Nanobody edits at the surface of a high-potential iron-sulfur protein

The target was the high-potential iron-sulfur protein from Chromatiaceae: VPANAVTESDPAAVALKYHRDAASSERVAAARPGLPPEEQHCENCQFMNPDSAAADWKGCQLFPGKLINLSGWCASWTLRAG

The starting binder was a nanobody, numbered sequentially along its chain: QVQLVETGGGLVQPGGSLKLSCAASGSISSFFYMGWYRQAPGKQRELVATMYDYGTIVSEDSVKGRFTISRDNAKNTVYLQMNSLKPEDTAVYYCNALSLEGLPRMYWGQGTQVTVSS

Backbone model:
Amino acid sequence: VPANAVTESDPAAVALKYHRDAASSERVAAARPGLPPEEQHCENCQFMNPDSAAADWKGCQLFPGKLINLSGWCASWTLRAG
Amino acid sequence: QVQLVETGGGLVQPGGSLKLSCAASGSISSFFYMGWYRQAPGKQRELVATMYDYGTIVSEDSVKGRFTISRDNAKNTVYLQMNSLKPEDTAVYYCNALSLEGLPRMYWGQGTQVTVSS
């Protein structure tokens, strides 16, 4: 785990409900459009930046200067357009 | 319609100081974070500092101790006090803000040039 990875206790992570392993009920309740809830992950999120050499840890515009896990999710998940 | 307007850029000698300001206009009452990025010629835009509405600050190591970010939430304004400026700080500085009111939306200013040259 990179030293600058978002921790789930980080106030920003709490506010956005970011989890490396988010519960299906949270994804269903958020009702984000574009993909079935179980397919929604940071890997296919508009806010993910593929700007790190680490395979599973990339930048995220919602967490400036930190990394999120590509298998994670948050309540602001937004389908990446193209 | 949110617009971010930066002021305070300019030309300054090494070791000098500048204070950047960015005011947000429009219908958004608060921003989850406001901050600053910069882009030097031929380089990617990089984070300088950001401040969350709950007070936490994230800043790049190269500016820690020299740059101080602050916010006036009543005016929806973020500031960047830049001290001990170096030629490598030369860049266009962009204000950036994230709103979580409704759908998440990110806003960028037009940028203000900071040039540090002897």

All structures and effects on binding were computed predictions, not measurements.

The first trial made the edit Y52F in the binder's CDR2, and the complex was predicted to form less readily. Y52 had rested against target A12, but the variant could not be placed reliably. Since only a hydroxyl was removed, that group probably mattered, although the starting contacts did not show how.

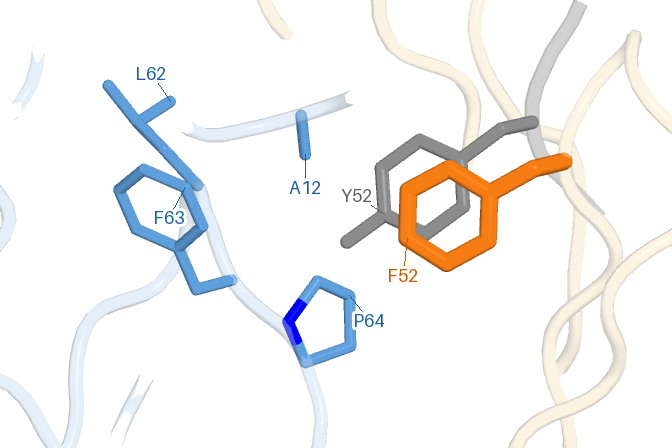
Y52F beside target A12, L62, F63 and P64, with the old side chain gray, the new one orange and target residues blue. Each close-up shows one of several predicted models, with close polar atoms joined by dashes; the text counts only contacts that most of the models share.

For the CDR1 variant with F32P and Y33E, predicted affinity declined steeply. F32 had covered target A12, A15 and L16, while Y33 had met target L62 and P64 and hydrogen-bonded to the Q61 backbone. No dependable binding mode emerged; proline and a charged glutamate presumably suited this nonpolar surface poorly.

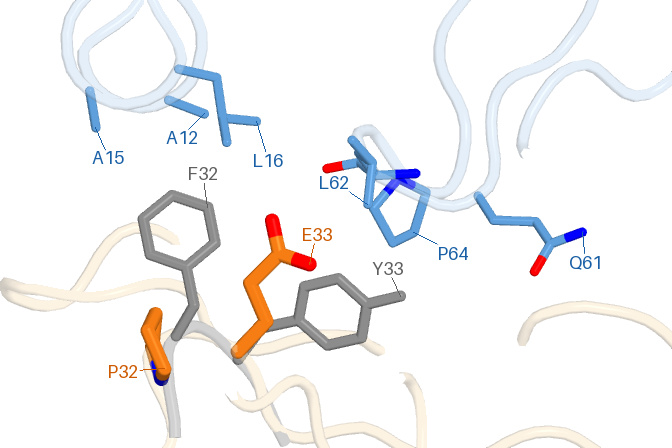
F32P and Y33E laid onto the earlier pose, near target A12, A15, L16, Q61, L62 and P64.

Where Y33F and Y54D were made, modelled affinity slipped, and the binder's position became uncertain. The tyrosines had hydrogen-bonded to the target backbone at Q61 and A12 respectively, and Y54 had also lain against target P11 and A12. Replacing that ring with a charge may have hurt, but the edits' effects were inseparable.

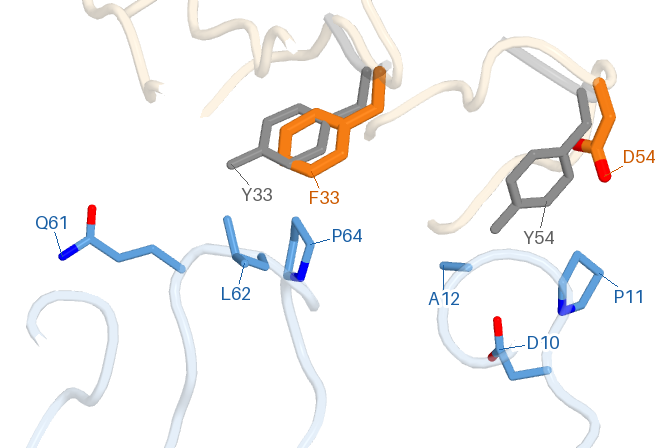
Y33F and Y54D with target P11, A12, Q61, L62 and P64.

The computed interface after Y52L was much less stable, with no well-defined arrangement. Leucine fared worse than phenylalanine had, suggesting that the ring beside target A12 contributed as well as the hydroxyl.

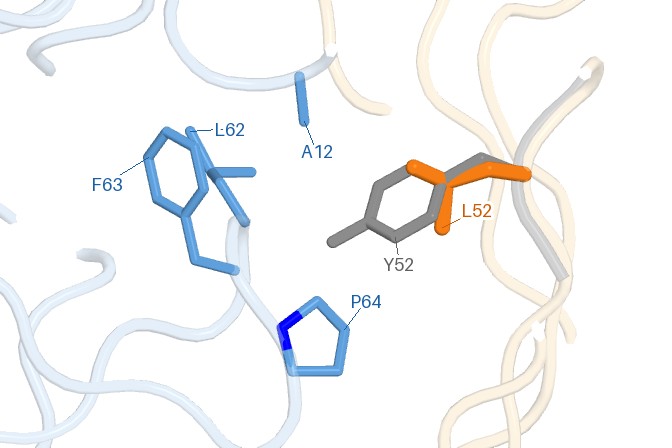
Y52L with target A12, L62, F63 and P64.

After M106N in CDR3, predicted affinity roughly matched that of the working design, still the starting sequence. Methionine's packing against target Q61 gave way to a hydrogen bond from asparagine, apparently an even exchange. The edit was not kept.

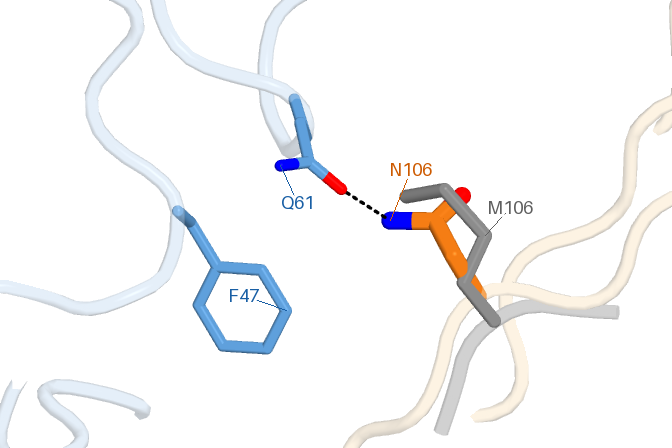
M106N beside target F47 and Q61.

With Y33K and L98T, the complex was expected to form far less readily. Both original residues had touched target L62, and the variant found no reliable placement. A charged lysine and a small, polar threonine probably made poor partners for that leucine.

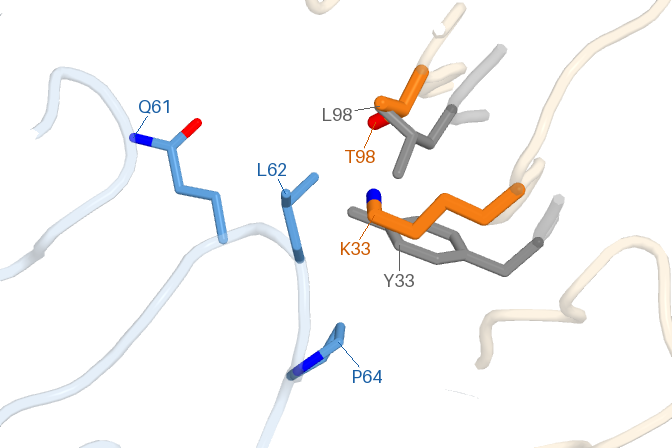
Y33K and L98T with target Q61, L62 and P64.

For the variant with F32Y and M106W, computed affinity declined. The edits added a hydroxyl near target A12, A15 and L16 and a bulky ring near target Q61. The new contacts were too uncertain to implicate either.

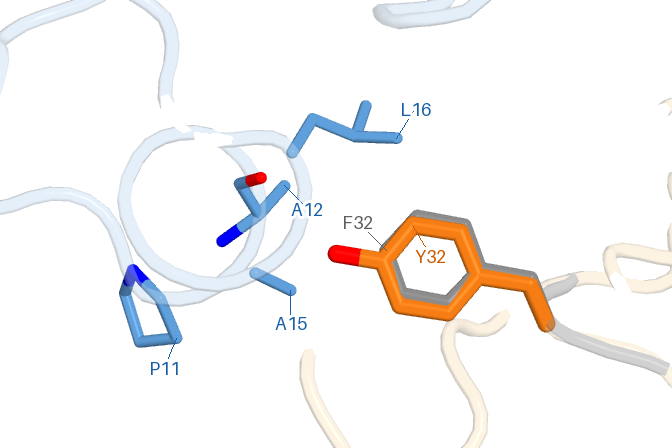
F32Y laid onto the earlier pose, beside target P11, A12, A15 and L16.

Where F32I and L103V were made, predicted affinity slipped and the binding geometry was unresolved. L103 had only grazed target R32, so losing the ring against target A12, A15 and L16 seemed the likelier cause, though this trial did not isolate it.

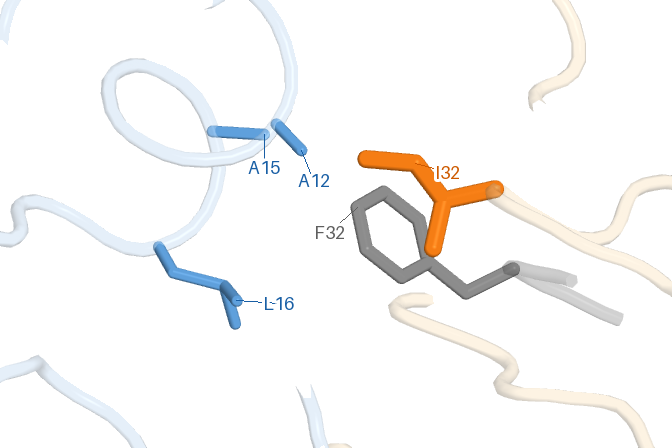
F32I with target A12, A15 and L16.

The modelled interface after Y33I was more stable. Isoleucine kept the contact with target L62 but gave up target P64 and the hydrogen bond to the Q61 backbone. Meanwhile, binder Y52 gained a hydrogen bond to the backbone of target L62, and binder P104 reached target R32. The smaller nonpolar side chain may have let the binder settle more favorably. This variant became the working design.

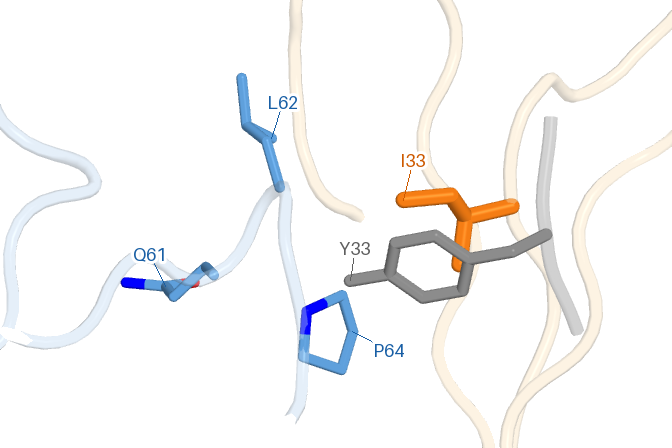
Y33I with target Q61, L62 and P64.

After Y52F and M106L, the binder showed a large predicted loss in affinity relative to the working design and could not be positioned with confidence. Phenylalanine lacked the hydroxyl that presumably bonded to the backbone of target L62. This fitted the earlier results at binder position 52, although the leucine introduced beside target Q61 may also have contributed.

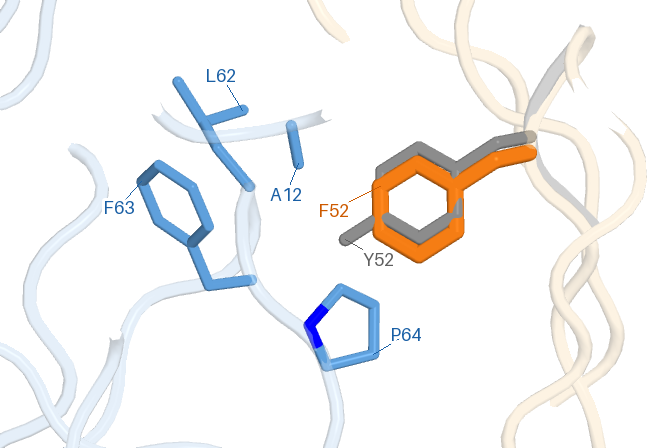
Y52F near target A12, L62, F63 and P64.

With Y54F and R105T, the complex was predicted to form more readily, and both edits were carried forward. F54 still lay against target P11 and A12 without the hydrogen bond to the A12 backbone, which therefore seemed dispensable. Binder residue 105 only brushed target F47 before and after. The contacts did not explain the gain.

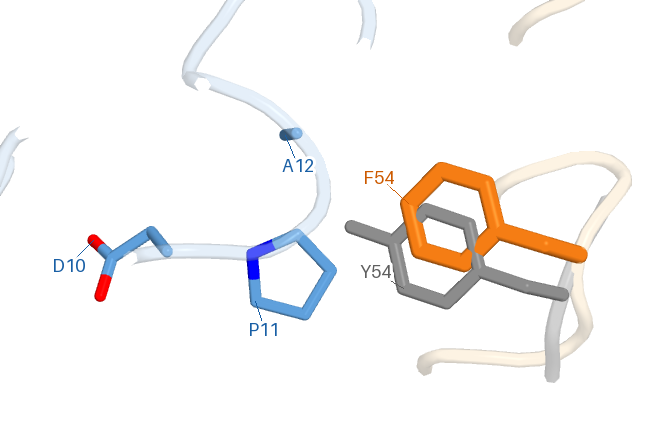
Y54F with target D10, P11 and A12.

For the variant with F32Y and L98M, expected affinity declined. M98 touched target F47 and L62, as leucine had. Y32 kept target L16 but left A15 for L62, hydrogen-bonding to its backbone. Binder I33 gained target P64, but binder Y52 lost its own bond to target L62, so the two tyrosines may have competed.

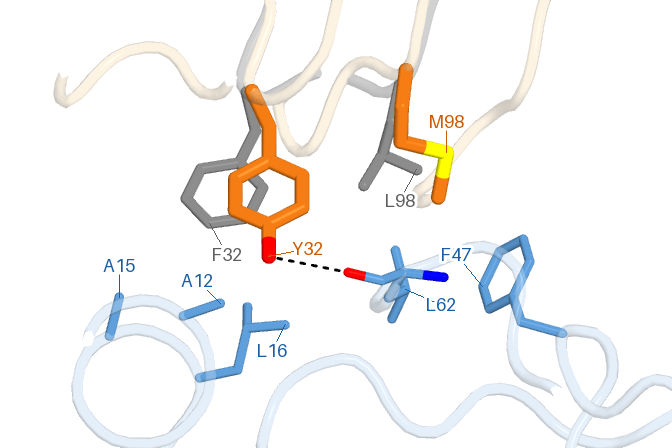
F32Y and L98M with target A15, L16, F47 and L62.

Where T50Y and F54V were made, predicted affinity fell sharply. Y50 kept threonine's contact with target P64 and added a hydrogen bond to its backbone, but V54 no longer held target P11 or A12. The binder shifted, and its F32, L47 and L98 lost target A15, P64 and F47 respectively. A few contacts formed elsewhere, but adding bulk at one position while removing it at another apparently upset the fit.

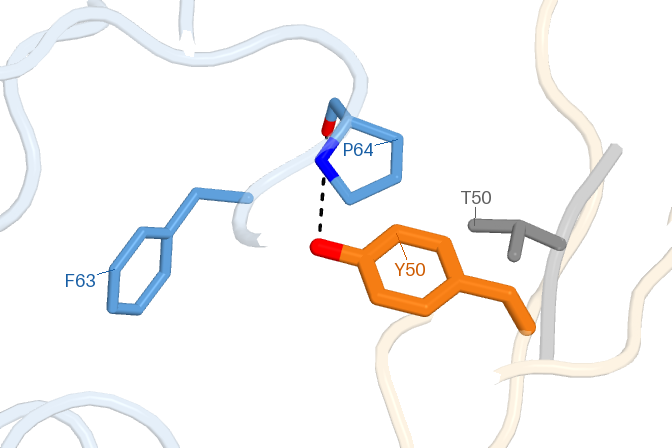
T50Y beside target F63 and P64.

The computed interface after I33M and M106W was more stable, and both edits entered the working design. M33 reached target P64 as well as L62. W106 retained target Q61, hydrogen-bonded to it and extended to target F47, as suits a broad ring bearing a donor. These gains apparently outweighed binder L47 and T50 parting from target P64, and binder L98 from target F47, though neither edit could be credited alone.

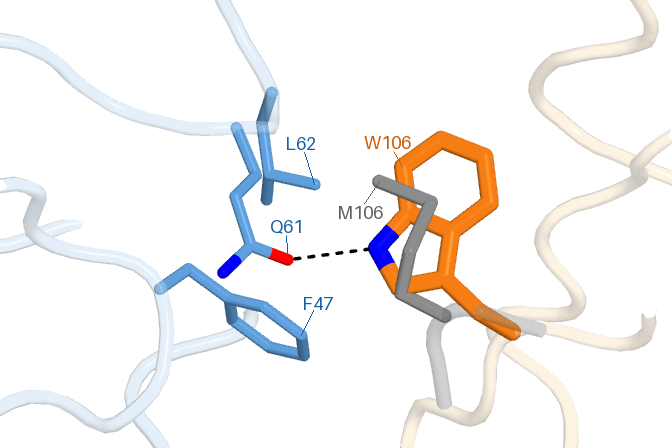
M106W with target F47, Q61 and L62.

After F32I alone, the binder showed a large loss in modelled affinity. Phenylalanine had pressed against target A15 and L16, whereas isoleucine merely skimmed target L16 and S76. Binder P104 also lost target S76, and binder W106 lost target F47. Nonpolar character seemed insufficient without the ring's reach and flat face.

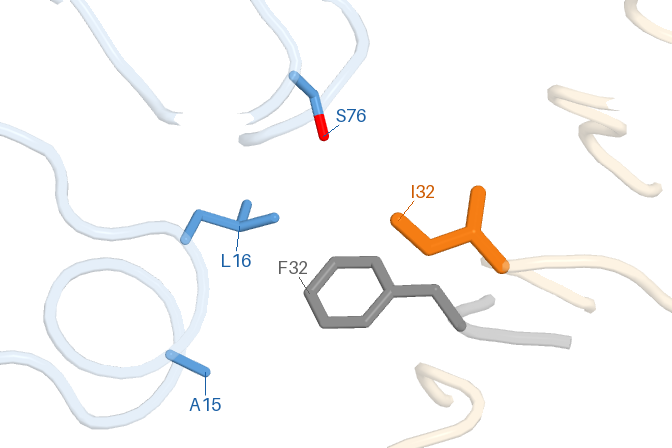
F32I with target A15, L16 and S76.

With L98F in CDR3, the complex was expected to form more readily, and the edit was kept. Leucine had touched only target L62, whereas phenylalanine spanned target F47 and L62, probably filling the nonpolar space between them better. Binder W106 also gained target L62, although binder P104 lost target F47.

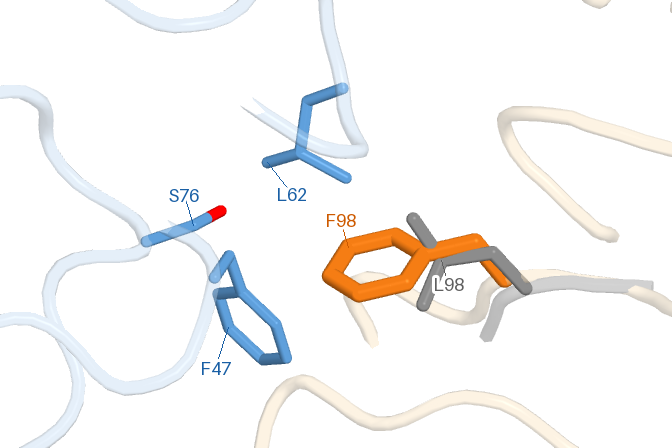
L98F with target F47, L62 and S76.

For the variant with F54D and W106L, predicted affinity declined. D54 only grazed target P11, where the ring had covered P11 and A12. L106 stayed against target Q61 but lost the hydrogen bond and the contacts with target F47 and L62. Binder T50 regained target P64, apparently too little to compensate for two missing aromatic side chains.

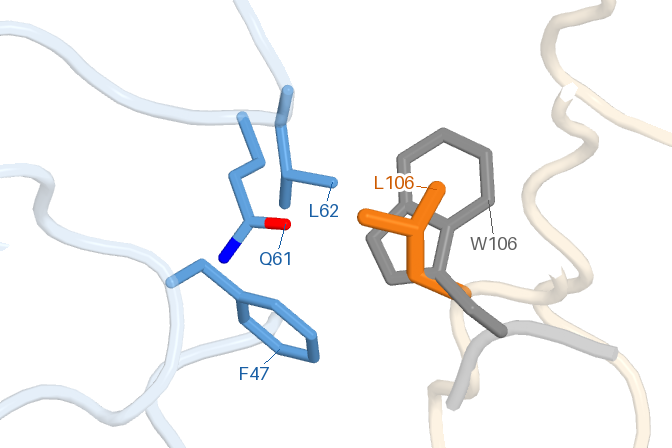
W106L with target F47, Q61 and L62.

Where F54D and F98L were made, computed affinity dropped steeply and the binder adopted a different pose. D54 had no consistent partner in place of target P11 and A12, and L98 kept target L62 but not F47. Undoing the favorable L98F probably added to the cost of placing a charge by a nonpolar patch.

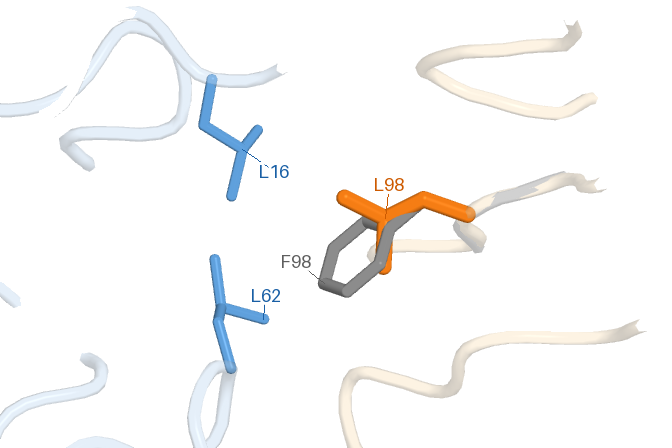
F98L near target L16 and L62, with the old binder laid onto the new pose.

The best design overall carried Y33M, Y54F, L98F, R105T and M106W. It was predicted to bind far better than the starting nanobody, with moderate confidence in its interface. Its sequence was: QVQLVETGGGLVQPGGSLKLSCAASGSISSFFMMGWYRQAPGKQRELVATMYDFGTIVSEDSVKGRFTISRDNAKNTVYLQMNSLKPEDTAVYYCNAFSLEGLPTWYWGQGTQVTVSS

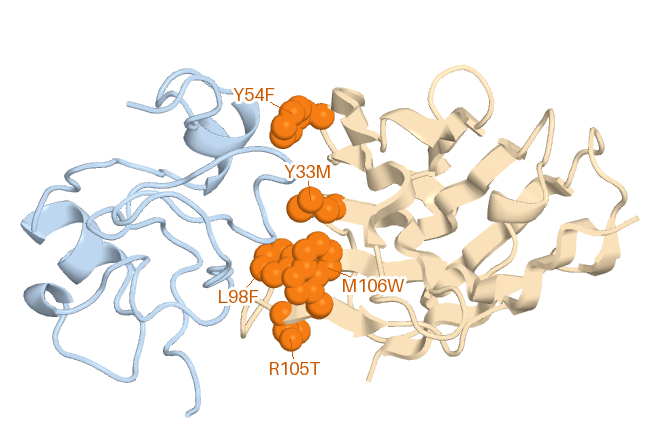
The final complex, with the target pale blue, the binder pale orange and side chains that differ from the start as orange spheres.

The predictions favored a largely aromatic binder surface covering two parts of the target. Against the helical target residues P11, A12, A15 and L16, they favored phenylalanine at binder positions 32 and 54. Against the target's loops, they favored binder Y52 for its hydrogen bond to the L62 backbone, and a nonpolar, non-aromatic residue at binder position 33, with methionine reaching both L62 and P64. In CDR3, F98 and W106 together covered target F47 and L62, and the tryptophan also hydrogen-bonded to target Q61. Binder L47 and V58 added contacts with target P64, and binder P104 with target R32 and S76.

The predictions disfavored removing the hydroxyl or ring of binder Y52, or replacing binder F32, even with nonpolar isoleucine. Charges at binder positions 33 and 54, threonine at 98, and tyrosine at 50 with valine at 54 also appeared best avoided, although that evidence came only from paired edits.